User: What surface does this antibody Fv cover on its target, glutamine--fructose-6-phosphate aminotransferase (GlmS) from Sulfurisphaera tokodaii?

Target: VIEEIKNAERVIVIGAGTSYHAGLYFSIELNRLGINSLPVIASEYYNVRSKKGDLVFAISQSGETIDVLQGIRMMRNSGAKIISLTNVIESAIARESDYKIYMRAGPEIGVAATKTFTTQLASILFILSVLKKENLKKMEK

Starting antibody: VH: QLQLQESGPGLVKPSETLTLTCTVSGGSISSRSYYWVWIRQPPGKGLEWIGHIYYSGRTNYNPSLKSRVTVSVDTSKNQFSLKLNSVAATDTALYYCARLDYGDSGSAFDIWGQGTLVTVSS VL: QSALTQPASVSGSPGQSITISCTGTSSDVGSYNLVSWYQQHPGKAPELMIYKVSNRPSGVSDRFSGSKSGNTASLTISGLQAEDEADYYCSSYAGSYTWVFGGGTKLTVL

Structure prediction before any mutation:
């Protein structure tokens, strides 16, 4: 997953509602790291023209957000690869993704009482921390 | 707080066009999180999804009705509308407008209007 | 004709539990975790009771629960009360921005 993000010509980050705001933060931080990124409101996916070389980072806690699902279907048909960030194994979005990141792999204990946004941010921060660490190693060379 | 209210004629003649309007109050129809929906219920029968519209004008329709249905939105009036062409007696129903939450927290018809009865009769 | 199959009626006595089934296909109930349930009292609009298979909106009693197995979703009402007497409809996403409803189930509280 990290290599896919680093090698993408553009990282399109798609989400609905609070997932869009988590994706906006991710996209801003990716651009700060020198990775070309575009945040997309899921209900407006039809305004985005994707192509081979694009990587789509799809954020959906349930893995069933309809506008996200339809957006990744369109973008995959245009040659993009899909990474999903979900909390549900075998959800529709996960099944249709090339790469899958699960926020929670088992029963929700304690975390189910927290905000979906907080869980998404934690996953995003972890990805960013790995990218920042790899970016520092690259600059040392 | 957000409310939906259907309006339109209660009687329509066969072969004519049924036109209904739904007024959104207590909130804006211009939302990136919601779709605006028409659903009907023939007397004594179940619910049938007709179609829905996003505030920018994008629509989706029930395939069984698609050839006769047009849904439109007027954001300046905070309204959306249904046109059903070439009505017949089988189109007699209680017509509801509703809100569909397409967000991660939703994906259901969470707010409904009171419904308006439309009778198709000579 | 409804795309989802529900029993025409179910009944139970106060305090009992009942279950209403909603059977679809692999292209709707079986493909998506997007089943919702609606309660409709006579002369009233439907009210959302369960969404995304098992979630309750704020204000809906925890006596209402939902589940799904394969192509069949279920609504369970525990501790039946007189006010639960109503019609119940399931709905499922069916792909390509389309939605389907069940034919409805009349619940009678004896």
């Amino acid at each position: 997953v990290i290599e896919e993000i680093k090698n993408a010509e553009r990282v399109i980050v798609i989400g609905a509602g609070t997932s869009y705001h988590a994706g906006l933060y991710f996209s801003i931080e990716l651009n700060r790291l020198g990775i070309n990124s575009l945040p997309v409101i899921a209900s407006e996916y039809y305004n985005v023209r994707s192509k081979k070389g694009d990587l789509v980072f799809a954020i959906s806690q349930s893995g069933e957000t309809i506008d996200v699902l339809q957006g990744i279907r369109m973008m995959r048909n245009s040659g993009a690869k899909i990474i999903s960030l979900t909390n549900v194994i075998e959800s529709a979005i996960a099944r249709e993704s090339d790469y899958k990141i699960y926020m929670r792999a088992g029963p929700e204990i304690g975390v189910a009482a927290t905000k979906t946004f907080t869980t998404q941010l934690a996953s995003i921060l972890f990805i960013l921390s790995v990218l920042k660490k790899e970016n520092l190693k690259k600059m040392e060379k | 707080q957000l409310q939906l209210q259907e309006s339109g004629p209660g009687l329509v003649k066969p072969s004519e066009t049924l036109t209904l309007t739904c007024t959104v109050s207590g909130g804006s129809i211009s939302s990136r999180s919601y779709y605006w929906v028409w659903i009907r219920q023939p007397p004594g029968k179940g619910l049938e999804w007709i179609g829905h519209i996003y505030y920018s004008g994008r629509t989706n329709y029930n395939p069984s009705l698609k050839s006769r249905v047009t849904v439109s939105v007027d954001t300046s009036k905070n309204q959306f509308s249904l046109k059903l062409n070439s009505v017949a007696a089988t189109d007699t129903a209680l017509y509801y407008c509703a809100r569909l939450d397409y967000g991660d927290s939703g994906s259901a018809f969470d707010i409904w209007g009171q419904g308006t009865l439309v009778t198709v009769s000579s | 004709q409804s795309a989802l199959t529900q029993p025409a009626s179910v009944s139970g006595s106060p305090g009992q539990s009942i279950t209403i089934s909603c059977t679809g296909t692999s292209s709707d109930v079986g493909s998506y975790n997007l089943v919702s349930w609606y309660q409709q009292h006579p002369g009233k609009a439907p009210e959302l009771m369960i969404y995304k298979v098992s979630n309750r909106p704020s204000g809906v009693s925890d006596r209402f629960s939902g589940s799904k197995s394969g192509n069949t979703a279920s609504l369970t009402i525990s501790g039946l009360q007189a006010e639960d007497e109503a019609d119940y409809y399931c709905s499922s996403y069916a792909g390509s921005y389309t939605w389907v409803f069940g034919g409805g189930t009349k619940l009678t509280v004896l």

Model: It covers a hydrophobic spot at Ile66, flanked by acidic Glu64 and Asp67, a patch from Ile41 to Tyr46, and a polar pocket around Ser19, Ser60 and Thr65. All structures and outcomes here are a model's predictions, plausible but unconfirmed by experiment. Numbering runs sequentially along each chain, and residues without a chain label are the target's.

User: What about heavy-chain Tyr35 to Glu with heavy-chain Tyr55 to Arg?

Model: The first tyrosine rests against Asp67 and hydrogen-bonds to it; the second grazes Glu44. Predicted binding is slightly weaker, so the starting design remains the current lead. Neither replacement holds a contact, and glutamate probably suits acidic Asp67 poorly.

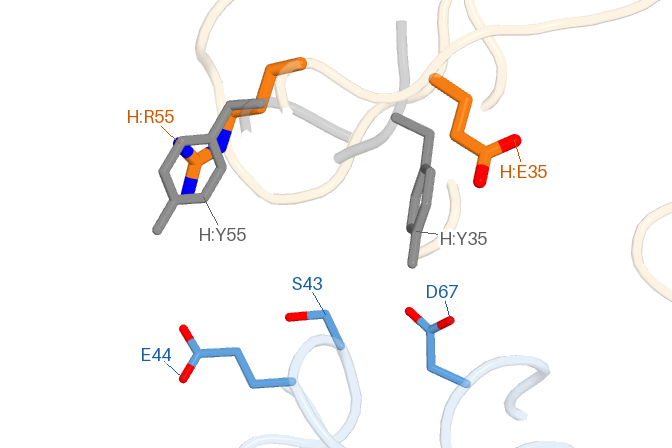
Heavy-chain Tyr35 to Glu and Tyr55 to Arg, old side chains gray and new orange, with target Ser43, Glu44 and Asp67 in blue. Here and below, any dashes link polar atoms that lie close in one sampled model; the text counts only contacts that most of the models share.

User: And heavy-chain His52 to Tyr with heavy-chain Leu100 to Thr?

Model: Neither original steadily touches the target. The calculation favors this mutant, which becomes the current lead. The replacements make no steady contact either, but heavy-chain Tyr102 gains backbone hydrogen bonds with Ile66 and Asp67, while heavy-chain Asp104 loses bonds to Gln61 and Ser62. Their loop may settle differently.

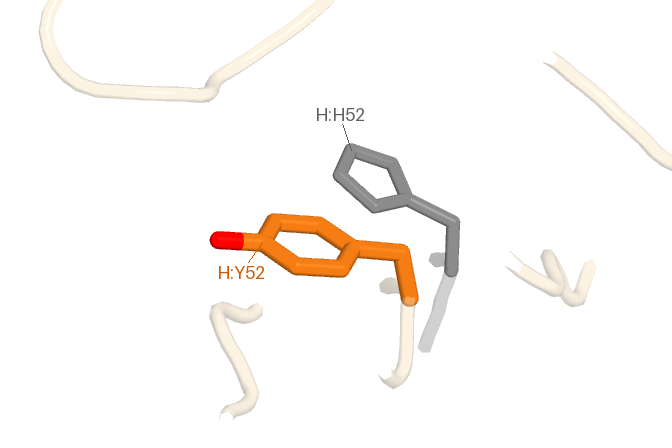
Heavy-chain His52 to Tyr, with no target residue near enough to show.

User: Heavy-chain Tyr102 to Lys with light-chain Tyr97 to Glu?

Model: Both tyrosines lie against Ile66 and hydrogen-bond with Asp67. The pair is expected to hurt. Lysine forms a salt bridge with Asp67, but glutamate brings a like charge near it, and both rings' contacts with Ile66 vanish, probably outweighing the bridge.

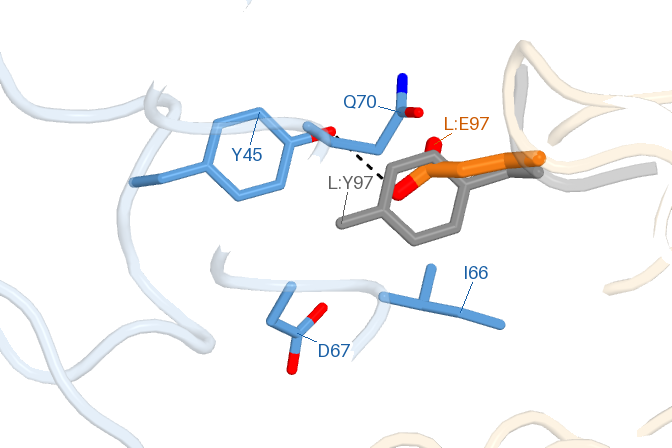
Light-chain Tyr97 to Glu, with target Tyr45, Ile66, Asp67 and Gln70.

User: Heavy-chain Tyr52 back to His, with heavy-chain Asp104 to Glu?

Model: The tyrosine has no steady contact, and the aspartate only skims the pocket. Predicted binding is stronger, making this the current lead. Histidine stays out of contact, while glutamate hydrogen-bonds to Ser60, Ser62, Thr65 and the Gln61 backbone. Its reach may help, but neither swap is isolated here.

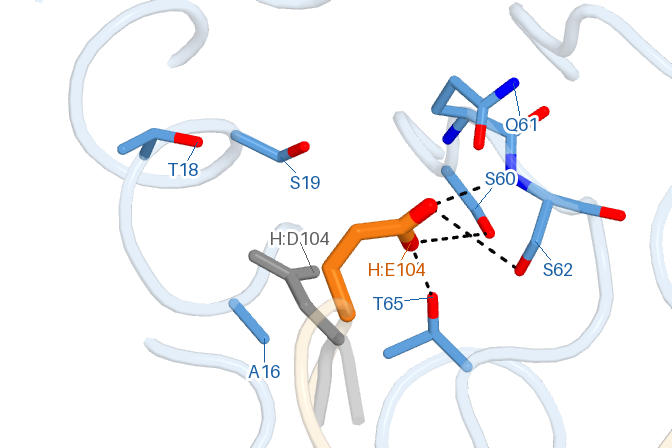
Heavy-chain Asp104 to Glu, with target Ser60, Gln61, Ser62 and Thr65.

User: In the heavy chain, Ser33 to Thr, Glu104 to Asp and Ser105 to Thr?

Model: Only the glutamate has steady contacts, in the pocket. Predicted binding hardly changes, and the current lead stays. Aspartate bonds to Ser19, Ser60 and Thr65, suggesting either acid can find hydroxyl partners.

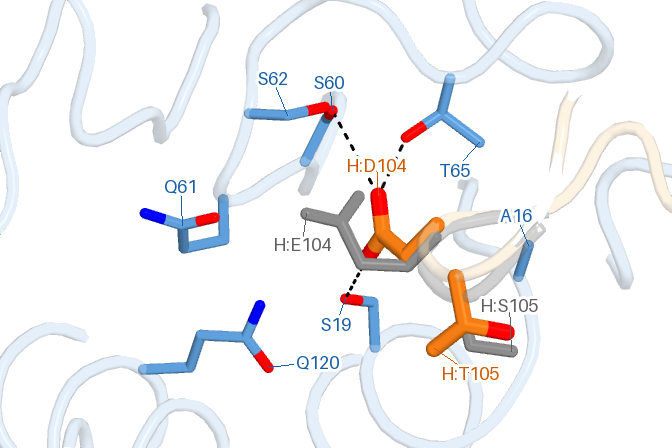
Heavy-chain Glu104 to Asp and Ser105 to Thr, with target Ser19, Ser60 and Thr65.

User: How does heavy-chain Arg32 to Tyr fare?

Model: Arginine leans on Ile41 and makes a backbone hydrogen bond to Ser43. The swap is predicted to be tolerated, without gain, and is not kept. Tyrosine preserves both contacts and adds packing against Glu44, apparently worth little.

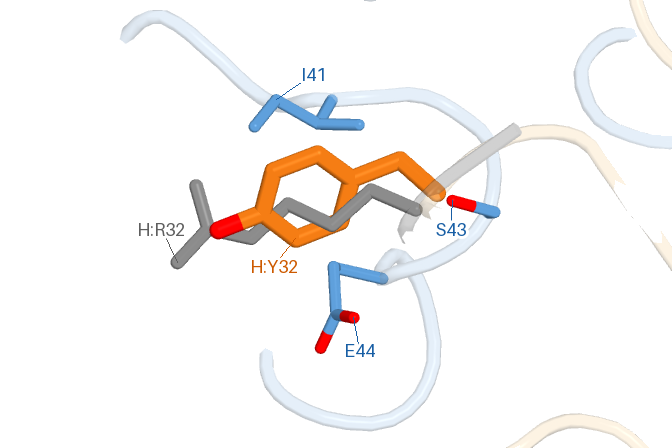
Heavy-chain Arg32 to Tyr, with target Ile41, Ser43 and Glu44.

User: Heavy-chain Ser107 to Val?

Model: Serine just brushes Ile66. Valine is expected to help slightly and joins the current lead. It has no steady target partner, so the contacts leave this unexplained.

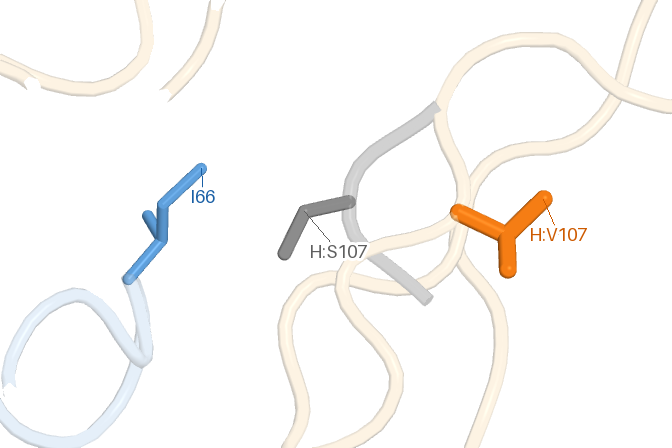
Heavy-chain Ser107 to Val, with target Ile66.

User: Heavy-chain Glu104 to Asp by itself?

Model: Glutamate now bonds to Thr65 and the Gln61 backbone. The calculation is indifferent, so it stays. Aspartate touches Ala16 and bonds to Ser19 and Thr65, probably an even trade.

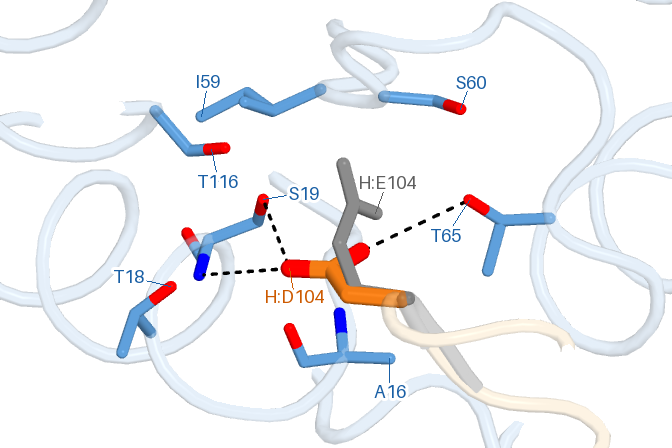
Heavy-chain Glu104 to Asp, with target Ala16, Ser19 and Thr65.

User: Heavy-chain Arg32 to Phe with light-chain Asn33 to Tyr?

Model: Arginine contacts Ile41 and Ser43 and now forms a salt bridge with Glu44; asparagine meets Glu64 through packing and a backbone hydrogen bond. Predicted binding is similar, and neither swap is kept. Phenylalanine trades the bridge for packing, while tyrosine retains the Glu64 contacts. Backbone bonds likely make both positions forgiving.

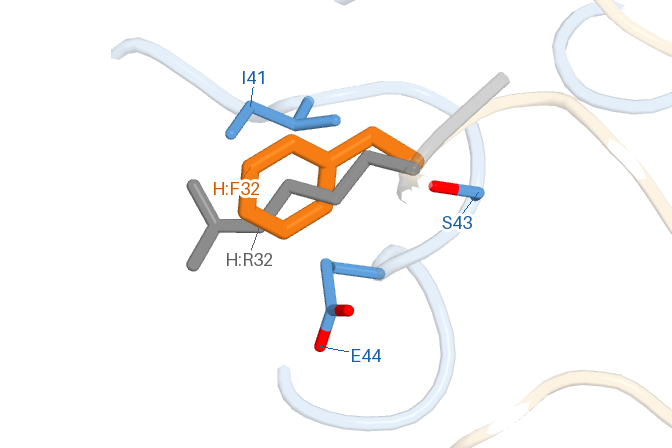
Heavy-chain Arg32 to Phe, with target Ile41, Ser43 and Glu44.

User: Heavy-chain Ser33 to Thr with heavy-chain Val107 back to Ser?

Model: Neither holds a target contact beforehand. The pair is predicted to be neutral, leaving the current lead in place. The restored serine grazes Glu64 and Ile66, and heavy-chain Glu104 regains bonds to Ser60 and Ser62. Valine's advantage therefore looks marginal.

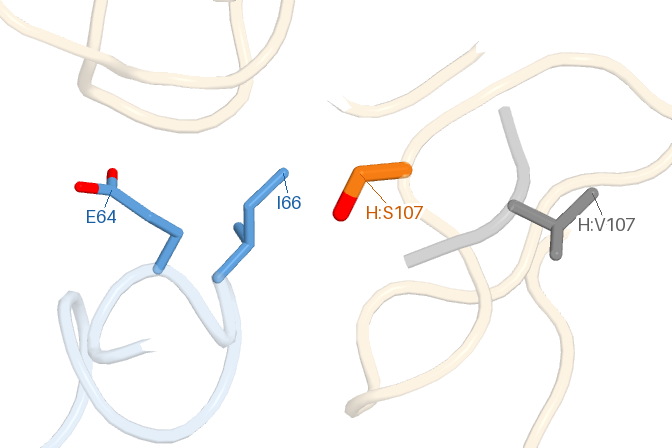
Heavy-chain Val107 to Ser near target Glu64 and Ile66, with the old antibody overlaid on the new pose.

User: Heavy-chain Arg32 to Tyr with heavy-chain Ser56 to Arg?

Model: The existing arginine contacts Ile41, Ser43 and Glu44; serine hydrogen-bonds to Tyr46. This mutant is expected to be a slightly stronger binder and becomes the current lead. The new tyrosine lies against Ile41 and Glu44, while heavy-chain Arg56 takes over the Glu44 salt bridge. Since tyrosine alone is neutral in an earlier background, the gain plausibly comes from the new arginine or the pairing.

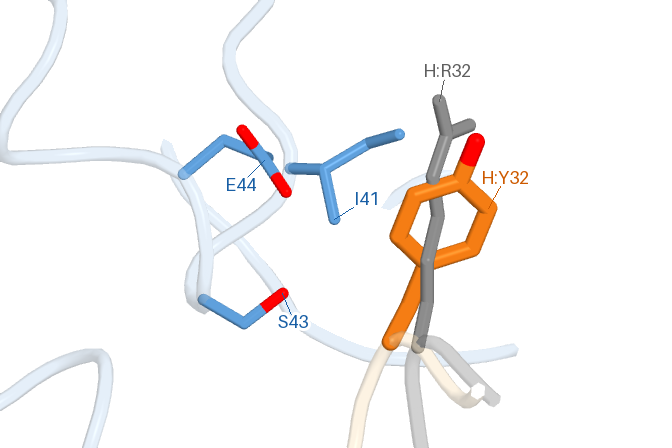
Heavy-chain Arg32 to Tyr, with target Ile41, Ser43 and Glu44.

User: In the heavy chain, Ser33 to Thr, Ala108 to Tyr and Ile111 to Tyr?

Model: None of the originals steadily touches the target. The calculation disfavors this mutant. Heavy-chain Tyr108 reaches Ile66 and the threonine grazes Gly17, but heavy-chain Tyr32 loses Glu44 and heavy-chain Glu104 loses its bonds to Thr18. Added bulk may displace neighboring contacts.

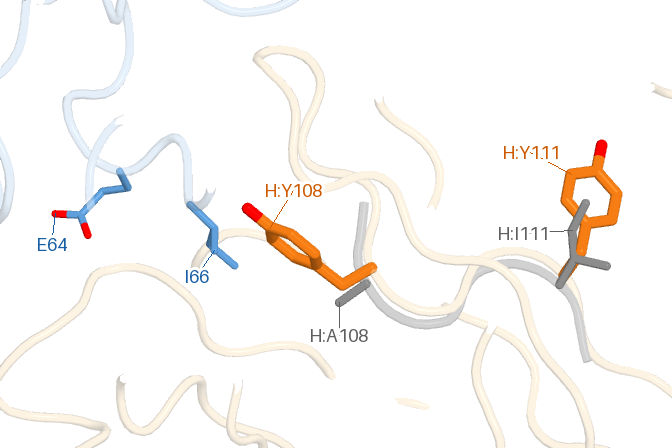
Heavy-chain Ala108 to Tyr and Ile111 to Tyr, with target Glu64 and Ile66.

User: Heavy-chain Ser33 to Thr with heavy-chain Glu104 to Asp?

Model: Serine has no steady partner, and glutamate bonds to Thr18. Predicted binding stays level, so the current lead stands. Threonine skims Ala16 and Gly17, while aspartate bonds to Ser19 and Thr65, again suggesting interchangeable partners.

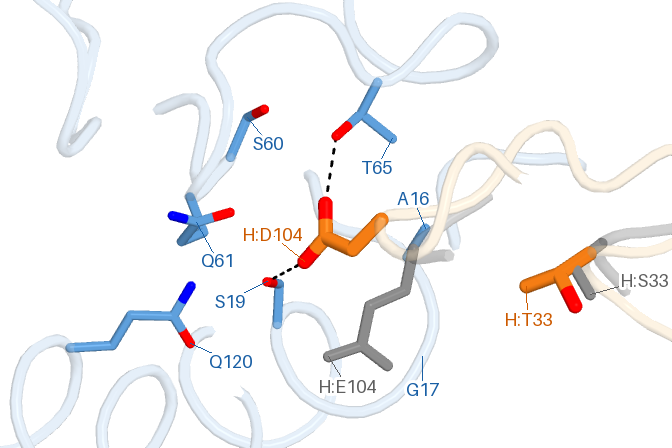
Heavy-chain Glu104 to Asp and Ser33 to Thr, with target Ala16, Gly17, Ser19 and Thr65.

User: Heavy-chain Tyr54 to Asn with light-chain Tyr93 to Ile?

Model: The first tyrosine packs and hydrogen-bonds with Ser43 and Glu44; the second touches Ile66 and bonds to Gln70. The pair is predicted to be severely damaging. Asparagine holds no contact, isoleucine keeps only Ile66, and heavy-chain Tyr35 loses Asp67. Neither replacement seems able to match tyrosine's combined reach, packing and hydrogen bonding.

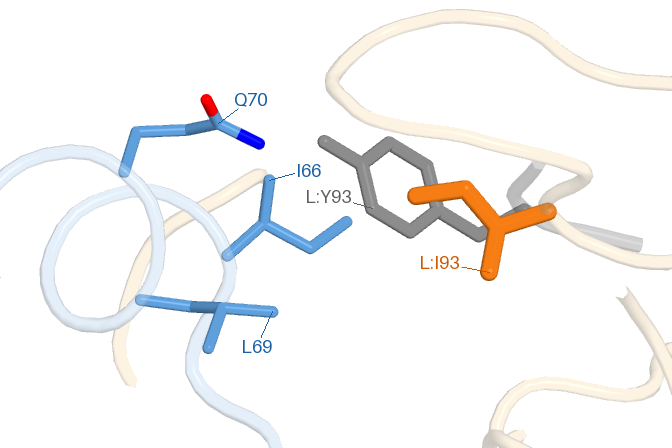
Light-chain Tyr93 to Ile, with target Ile66, Leu69 and Gln70.

User: Heavy-chain Arg56 to Tyr, light-chain Asn33 to Lys and light-chain Tyr97 to Ser?

Model: Arginine pairs with Glu44, asparagine meets Glu64, and the light-chain tyrosine contacts Tyr45, Ile66, Asp67 and Gln70. Predicted binding is far weaker. The model cannot place this antibody reliably, so its new contacts are unknown; disturbing several anchors together may be responsible.

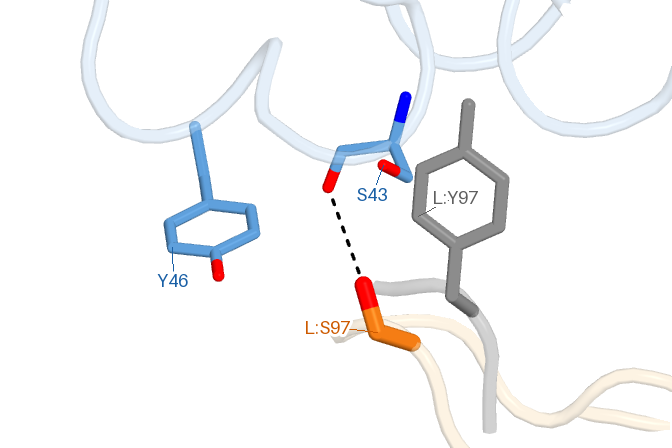
Light-chain Tyr97 to Ser, with target Ser43 and Tyr46 and the old antibody overlaid on the new pose.

User: Which design comes out best overall?

Model: The current lead, whose heavy chain carries Arg32 to Tyr, Ser56 to Arg, Leu100 to Thr, Asp104 to Glu and Ser107 to Val. Its predicted binding is far stronger than the starting antibody's, with a confidently modelled interface.

Final antibody: VH: QLQLQESGPGLVKPSETLTLTCTVSGGSISSYSYYWVWIRQPPGKGLEWIGHIYYRGRTNYNPSLKSRVTVSVDTSKNQFSLKLNSVAATDTALYYCARTDYGESGVAFDIWGQGTLVTVSS VL: QSALTQPASVSGSPGQSITISCTGTSSDVGSYNLVSWYQQHPGKAPELMIYKVSNRPSGVSDRFSGSKSGNTASLTISGLQAEDEADYYCSSYAGSYTWVFGGGTKLTVL

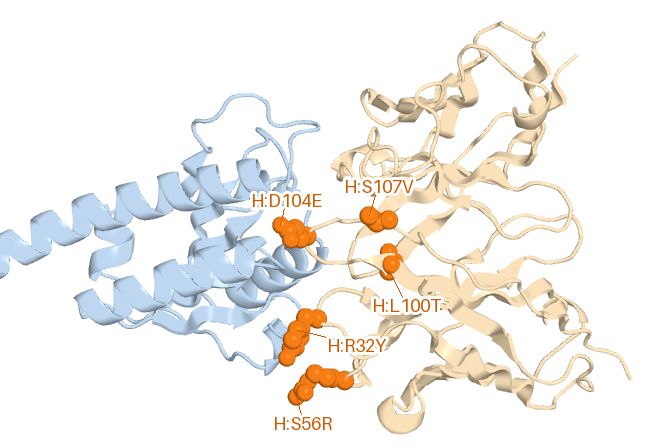
The final complex, target pale blue and antibody pale orange, with changed side chains as orange spheres.

User: What does this target want from a binder?

Model: The predictions favor surrounding Ile66 with aromatic and hydrophobic side chains: heavy-chain Tyr102 and the light chain's Leu34, Tyr93, Tyr97 and Trp99. They also favor tyrosines that both pack and hydrogen-bond, as heavy-chain Tyr35 does at Asp67 and heavy-chain Tyr54 at Ser43 and Glu44.

Around Glu44, a ring at heavy-chain 32 with arginine at heavy-chain 56 is slightly preferred. The polar pocket accepts either acid at heavy-chain 104, while heavy-chain Thr100 and, marginally, heavy-chain Val107 may help indirectly.

The calculations argue against acids beside Asp67, replacing the interface tyrosines, and extra bulk at heavy-chain 108 and 111, though each warning rests on combined swaps.